Designing a minibinder against flagellar FliJ

The target is the flagellar protein FliJ from Planctomycetaceae.

Target sequence: MKKFQFQFESVLKMRCHKRGLCRQLLGEVIQTDQRLKQQKRNLEELRTKQFQEIRIRQSKGAVDIDGTSSLRFYAGQLQAQIQTLIANRKIVEKQIHACRQALASAEQEVKAMEKLSDKHREQFLYEQNKRESFELEETWAATQQMRVLR

Starting binder sequence: MRRRRDDDDELEERDMRYWDKAFGKYIRALEQFLSPQDSGGGPDDTDKALRALTNALESLLAALRASA

Predicted structure:
Amino acid sequence: MKKFQFQFESVLKMRCHKRGLCRQLLGEVIQTDQRLKQQKRNLEELRTKQFQEIRIRQSKGAVDIDGTSSLRFYAGQLQAQIQTLIANRKIVEKQIHACRQALASAEQEVKAMEKLSDKHREQFLYEQNKRESFELEETWAATQQMRVLR
Amino acid sequence: MRRRRDDDDELEERDMRYWDKAFGKYIRALEQFLSPQDSGGGPDDTDKALRALTNALESLLAALRASA
Repeated sequence: MKKFQFQFESVLKMRCHKRGLCRQLLGEVIQTDQRLKQQKRNLEELRTKQFQEIRIRQSKGAVDIDGTSSLRFYAGQLQAQIQTLIANRKIVEKQIHACRQALASAEQEVKAMEKLSDKHREQFLYEQNKRESFELEETWAATQQMRVLR
Repeated sequence: MRRRRDDDDELEERDMRYWDKAFGKYIRALEQFLSPQDSGGGPDDTDKALRALTNALESLLAALRASA
């Protein structure tokens, strides 16, 4: 009994490996963007706390020039970091798009090889069935000749 | 016809090893970018780490495309 053997199996294996790497890569870049989102939220919360502290000091009529100047400097530092994160996220968003395109291409390459494998399997089974039908006809014809000769 | 897969297998295994090495470089760059390491650096060090990560990603994508 012959088994079907796909002649491009190593190419299919390579394309599946590529698809796996593209899937993992996309996941890593998405996770990076999620980390940047969280870092931005953390900095925004800290900035909000600095503004609230400044408002509390002003509402009490207390004036601490050195303390207020330190809070304003820190808030400026936070704002600069937030702007950097916004810019970095735009870069990472482009990376996500590129990784999605790479994954889509890798998926199509795998699907193409799988369709080719299915087509070759169908042809193999058709030829095997055709051969078996021919062999049954020869056996049946030989059996009929034996009965006649008796 | 020819069932010449031995040479193709070797080239494909070489390509997969190359992809795995490039992916490893990307992961190491990612670990550095995500590290909470206090090296005394500020936003400039974060920007440098992101640029290194971007370069590693672009190199990896180029490697994956070139084997098509």

All structures and outcomes here are computed rather than measured, so every statement about binding is a prediction.

Step 1. The swap E12A replaces a glutamate in the binder's first helix that hydrogen-bonds to the target's Ser10 and lies against Val11 and Met14. The modelled interaction gets stronger, and this design becomes the current lead. Ala12 still touches Ser10 and Met14, and the binder's Ser67 gains a hydrogen bond to the target's Lys18. A small, neutral group may suit this partly nonpolar patch better than a carboxylate.

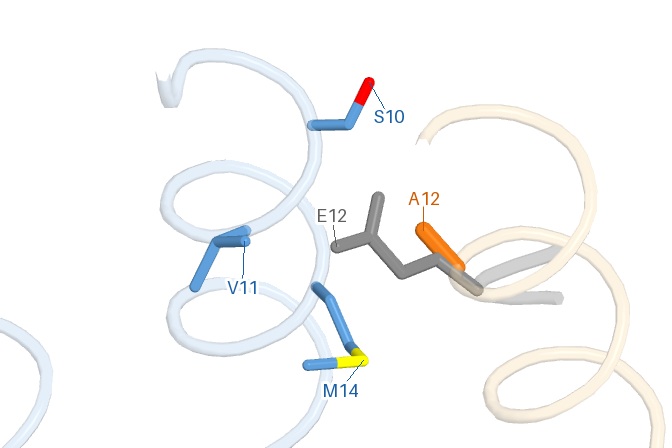
E12A beside the target's Ser10, Val11 and Met14, with the old side chain gray, the new one orange and target residues blue. Here and below, any dashes link polar atoms that lie close in one sampled model; the text counts only contacts that most of the models share.

Step 2. D15Q/F23L/Y26E alters the first helix, where Asp15 touches the target's Met14, Phe23 covers Leu21, Gln24 and Leu25, and Tyr26 rests on Leu25. The result is expected to be a much weaker binder and is dropped. Gln15 and Leu23 keep the same partners, but Glu26 hardly reaches Leu25. Stripping aromatic rings from a leucine-rich surface is a plausible cause, although the swaps are not separated here.

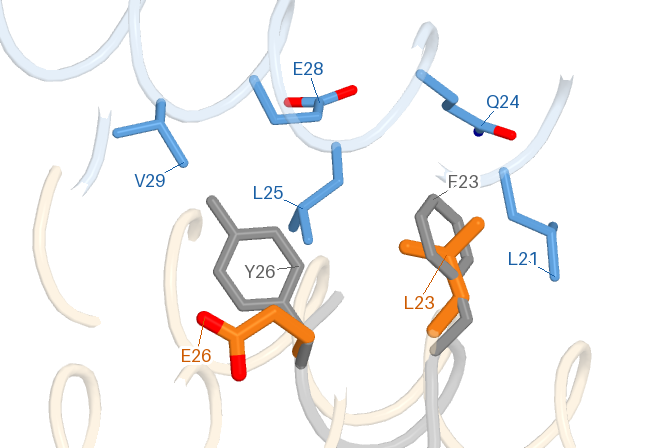
F23L and Y26E with the target's Leu21, Gln24, Leu25 and Glu28.

Step 3. W19M exchanges a first-helix tryptophan lying against the target's Met14 and Lys18. Predicted binding strengthens, and the swap joins the current lead. Met19 keeps both partners, and the binder's Leu64 now reaches the target's Cys22, although the Ser67 hydrogen bond is lost. A flexible chain perhaps lets the helices settle more comfortably than a rigid indole does.

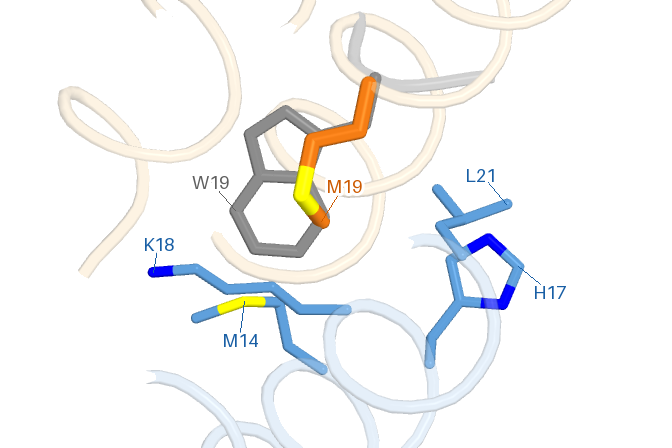
W19M among the target's Met14, His17, Lys18 and Leu21.

Step 4. M1S changes the binder's first residue, which has no lasting contact with the target. The modelled interaction is essentially unchanged, and the current lead stands. Serine likewise finds no partner.

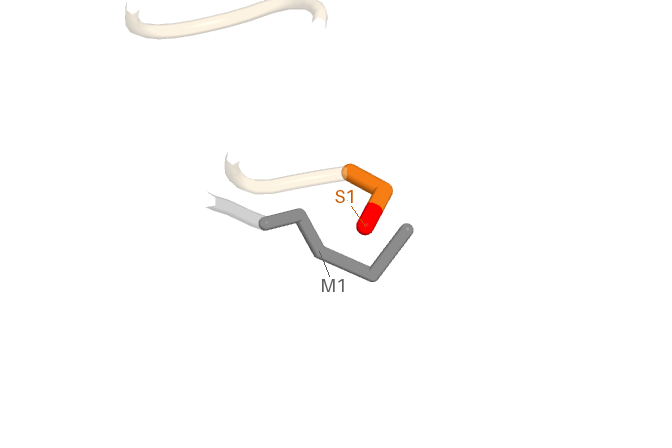
M1S, with no target residue close enough to draw.

Step 5. In D20M, the first helix gives up an aspartate that sits against the target's His17 and hydrogen-bonds to it. The modelled interaction gets far weaker, so Asp20 stays. Met20 leaves the histidine and leans on the target's Leu21. Methionine cannot replace a carboxylate as a hydrogen-bond acceptor, and the new nonpolar contact apparently does not compensate.

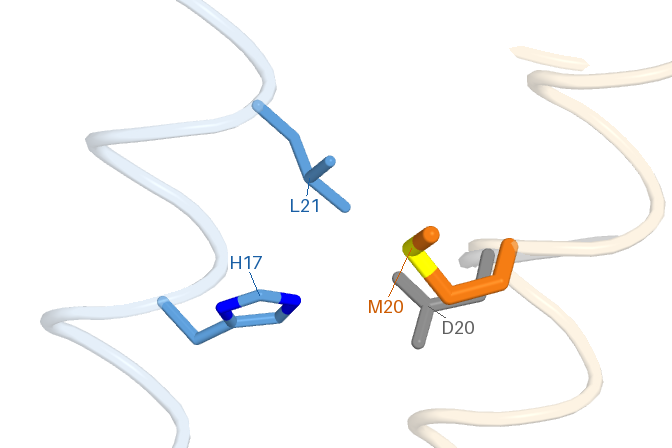
D20M near the target's His17 and Leu21.

Step 6. Y26F/L60F/L64F involves both helices. Tyr26 touches the target's Leu25 and Glu28; in the second helix, Leu60 meets Leu25, while Leu64 lies against Lys18 and Cys22 and makes a backbone hydrogen bond with Lys18. This variant is expected to be a far weaker binder and is set aside. The model cannot place it reliably on the target, so there are no new contacts to read. Crowding by the larger rings at 60 and 64 is one possibility.

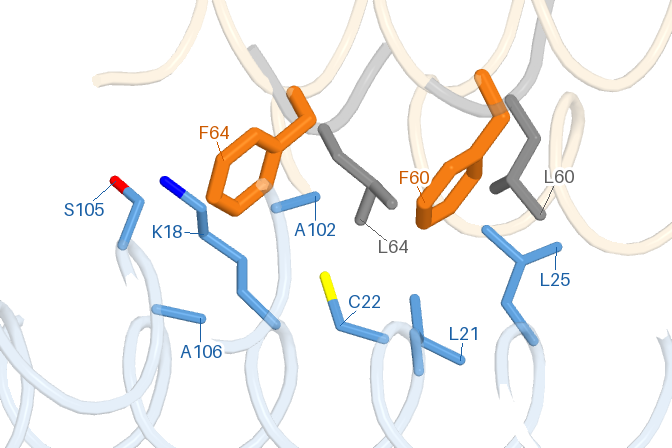
L60F and L64F with the target's Lys18, Leu21, Cys22 and Leu25.

Step 7. F23L, now alone, replaces the ring that spans the target's Leu21, Gln24 and Leu25. Predicted binding weakens sharply, and the current lead keeps Phe23. Leu23 holds only Leu21, suggesting that a short, branched side chain cannot bridge the patch. This swap could therefore account for much of the loss in step 2.

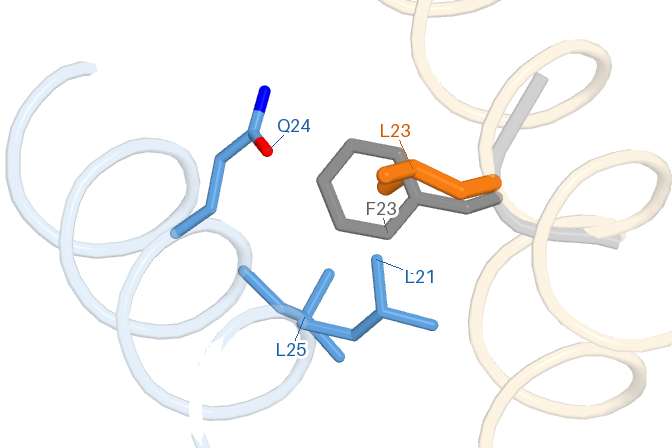
F23L facing the target's Leu21, Gln24 and Leu25.

Step 8. Q37V/L50F/L57F changes a loop glutamine with no settled target contact and two leucines of the second helix. Leu50 touches the target's Asn88, and Leu57 sits among Leu25, Gln95 and Cys99. The design is expected to be a stronger binder, and all three swaps enter the current lead. Phe50 extends to the target's Ile91 and Val92, Phe57 adds Val29, and Val37 stays clear. The binder's Thr54 loses its hydrogen bond to Gln95. Fuller nonpolar packing may explain the gain, but no single swap can be credited.

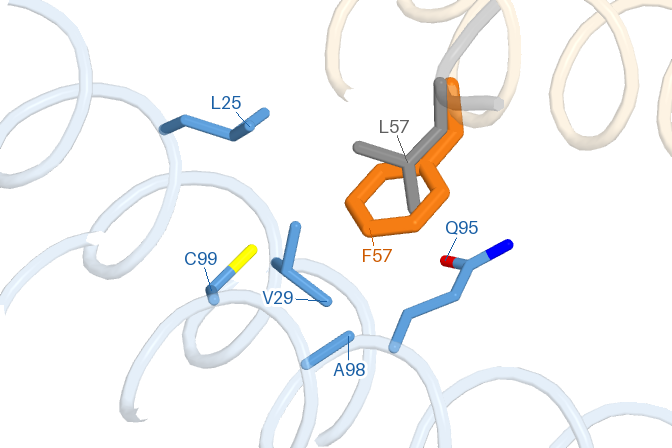
L57F among the target's Leu25, Val29, Gln95 and Cys99.

Step 9. D7P puts proline early in the first helix, replacing an aspartate that does not engage the target. Predicted binding holds level, and the swap is not adopted. Pro7 makes no steady contact either, and any helix distortion this far out seems to matter little.

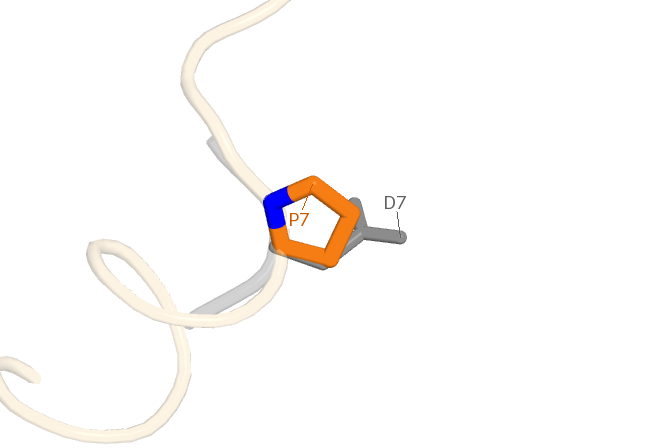
D7P, with no target residue near enough to show.

Step 10. Y26K substitutes lysine for the tyrosine resting on the target's Leu25. A much weaker modelled interaction follows, and Tyr26 is retained. Lys26 finds no stable partner, the binder's Ala12, Met19 and Phe33 lose contacts, and its Glu31 comes close to the like-charged target Glu28. Together with the glutamate in step 2, this suggests that a charged chain is a poor substitute for a ring here.

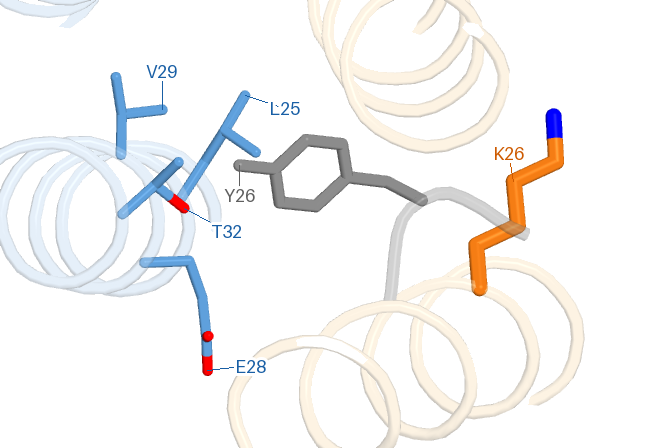
Y26K near the target's Leu25, Glu28, Val29 and Thr32.

Step 11. D47N neutralizes a second-helix aspartate that only grazes the target's Thr84. The modelled interaction stays much the same, as does the current lead. Asn47 is equally peripheral, so the charge appears unimportant.

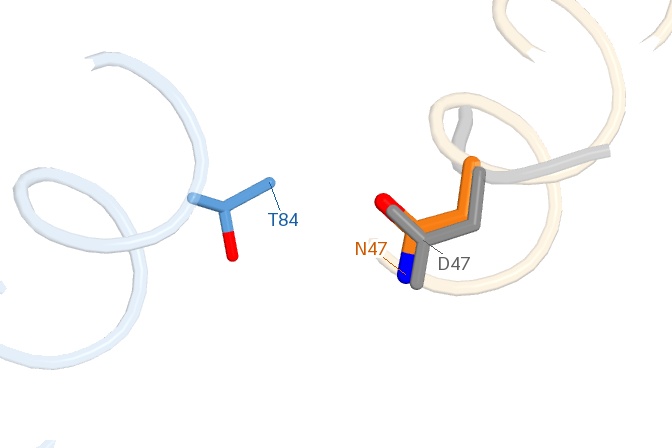
D47N beside the target's Thr84.

Step 12. I27L/D47N/A68P combines that swap with changes to Ile27, which lies against the target's Glu28, and the terminal Ala68, which brushes Lys18 and Glu109. No clear change in binding is predicted, and none is kept. Leu27 preserves the Glu28 contact, as suits a similar side chain. Asn47 remains marginal, and Pro68 meets the target's Met14.

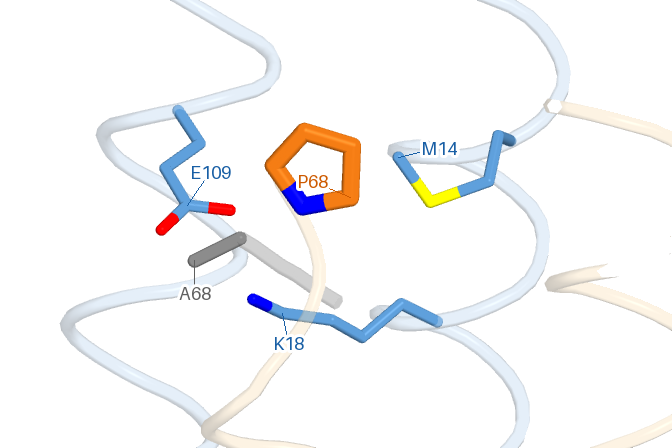
A68P with the target's Met14, Lys18 and Glu109.

Step 13. M16D/L30N/S67A alters Met16, which covers the target's Lys13, Met14 and His17; Leu30, which touches Glu28 and Thr32; and Ser67, which skims Met14 from the end of the second helix. The variant is expected to bind about as well as the current lead and does not replace it. Asp16 keeps only Met14, Asn30 hydrogen-bonds to Glu28 and Thr32, and Ala67 makes a backbone hydrogen bond with Lys18. New polar contacts may offset the lost packing.

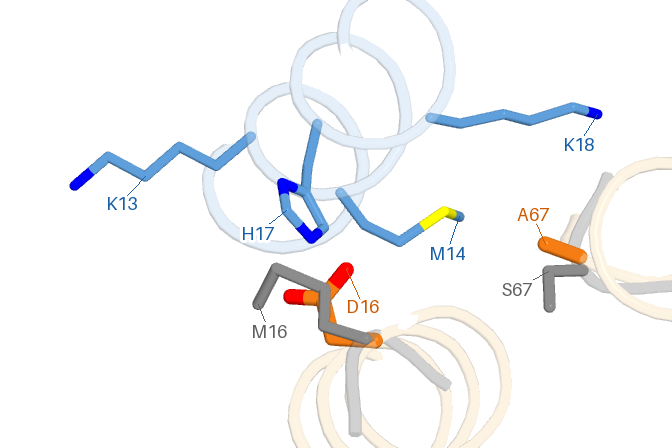
M16D and S67A with the target's Lys13, Met14, His17 and Lys18.

Step 14. R65I replaces a second-helix arginine in faint contact with the target's Lys18 and Ala98. Modelled binding scarcely moves, so Arg65 remains. Ile65 only brushes Lys18, probably too lightly for its nonpolar surface to count.

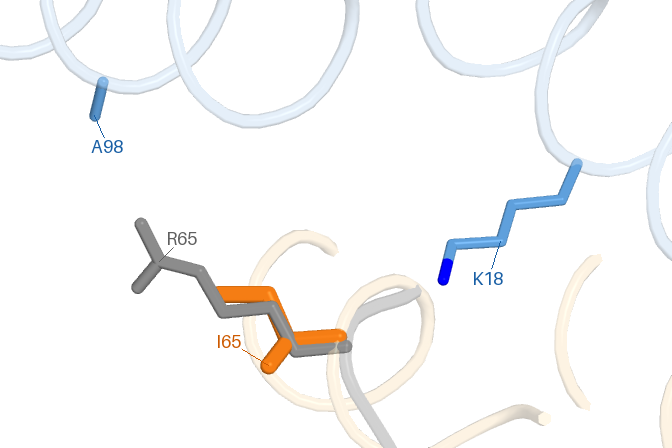
R65I near the target's Lys18 and Ala98.

Step 15. F23Q puts an amide in place of the ring over the target's Leu21, Gln24 and Leu25. The modelled interaction is about as strong as before, and the current lead is unchanged. Gln23 loses Leu25 but keeps Leu21 and hydrogen-bonds to Gln24. That bond may supply what leucine could not in step 7, though on an earlier lead.

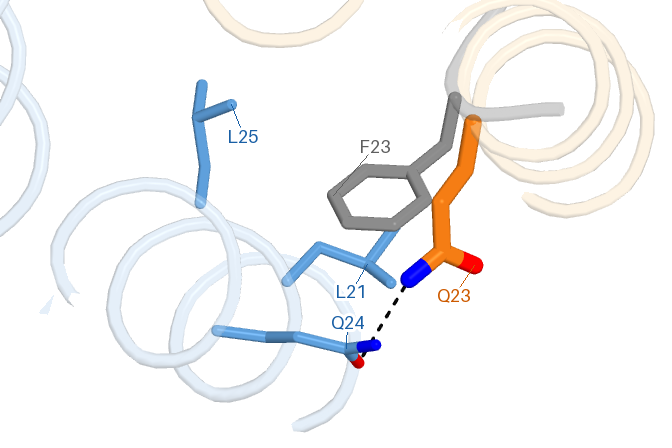
F23Q facing the target's Leu21, Gln24 and Leu25.

Step 16. A68L enlarges the binder's last residue, which lightly touches the target's Lys18 and Glu109. Predicted strength is little altered, and the swap is left out. Leu68 makes a backbone hydrogen bond with the target's Arg15, and the binder's Ser67 bonds to Lys18 again. Contacts at a presumably mobile chain end may be worth little.

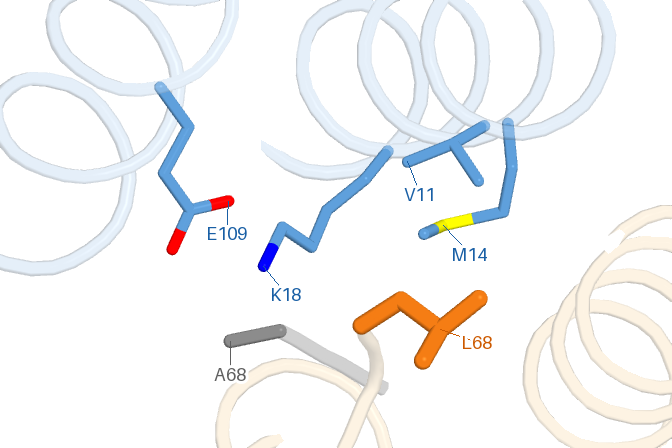
A68L with the target's Val11, Met14, Lys18 and Glu109.

Step 17. Y26F/F33H/L64F changes Tyr26 on the target's Leu25, Phe33 on Leu36, and Leu64, which touches Leu21 and Cys22 and has a backbone hydrogen bond with Lys18. The expected binding is comparable, and the current lead carries on. Phe26 covers Leu25 and Glu28, His33 only skims Thr32 and Leu36, and Phe64 keeps its partners while also resting on Lys18. Tolerance of Y26F and L64F here casts suspicion on L60F in step 6, although the designs differ elsewhere too.

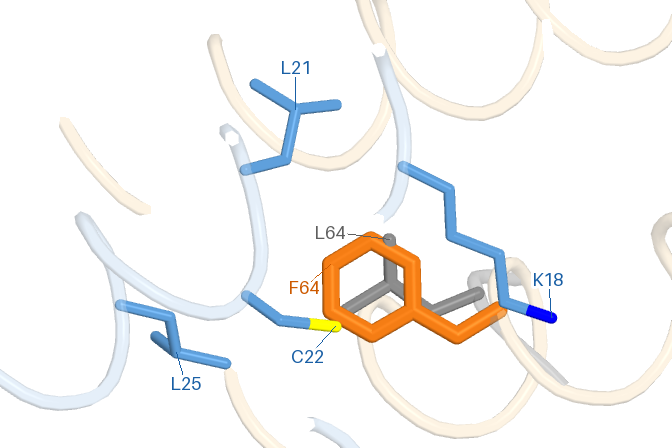
L64F among the target's Lys18, Leu21, Cys22 and Leu25.

Step 18. R5K/F50L/F57V changes Arg5, which grazes the target's Gln5, Phe6 and Gln7, along with Phe50 on Asn88, Ile91 and Val92, and Phe57 on Leu25, Val29, Gln95 and Cys99. The modelled interaction comes out roughly even, and the swaps are not taken up. Lys5 stays marginal, Leu50 touches Leu36 and Asn88, and Val57 keeps Val29 and Gln95. The binder's Thr54 gains Ile91 and a backbone hydrogen bond with Gln95, which may compensate. The rings thus seem dispensable, and the cause of the gain in step 8 stays uncertain.

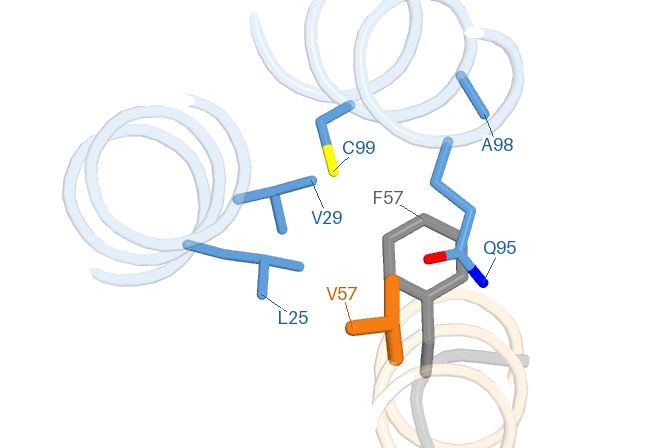
F57V among the target's Leu25, Val29, Gln95 and Cys99.

The best design overall is the lead from step 8, carrying E12A/W19M/Q37V/L50F/L57F. It is expected to be a much stronger binder than the starting design, and its interface is modelled with confidence.

Final binder sequence: MRRRRDDDDELAERDMRYMDKAFGKYIRALEQFLSPVDSGGGPDDTDKAFRALTNAFESLLAALRASA

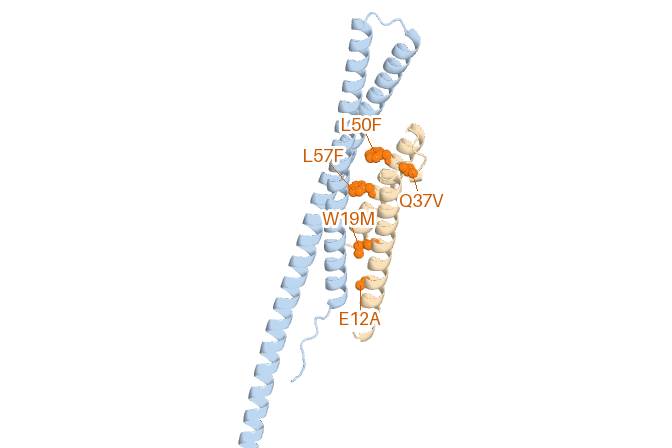
The whole final complex, with the target pale blue, the binder pale orange and side chains that differ from the start as orange spheres.

The predictions favor a binder whose first helix follows the target from Ser10 to Leu36, anchored by Asp20 hydrogen-bonding to the target's His17. Near the target's Met14, they prefer alanine to glutamate at binder position 12 and methionine to tryptophan at 19. Position 23 does well with a side chain that engages the target's Leu21 and Gln24, whether phenylalanine or glutamine, and position 26 with an aromatic ring on Leu25.

On the second helix, the predictions favor nonpolar residues at 50, 57, 60 and 64, facing the target's Cys22, Leu25, Val29, Ile91, Val92 and Cys99, with some latitude in size at 50, 57 and 64. They argue against methionine at 20, leucine at 23, a charge at 26 and, less certainly, phenylalanine at 60. The swaps tried at the chain ends and at 47 and 65 offer little predicted benefit.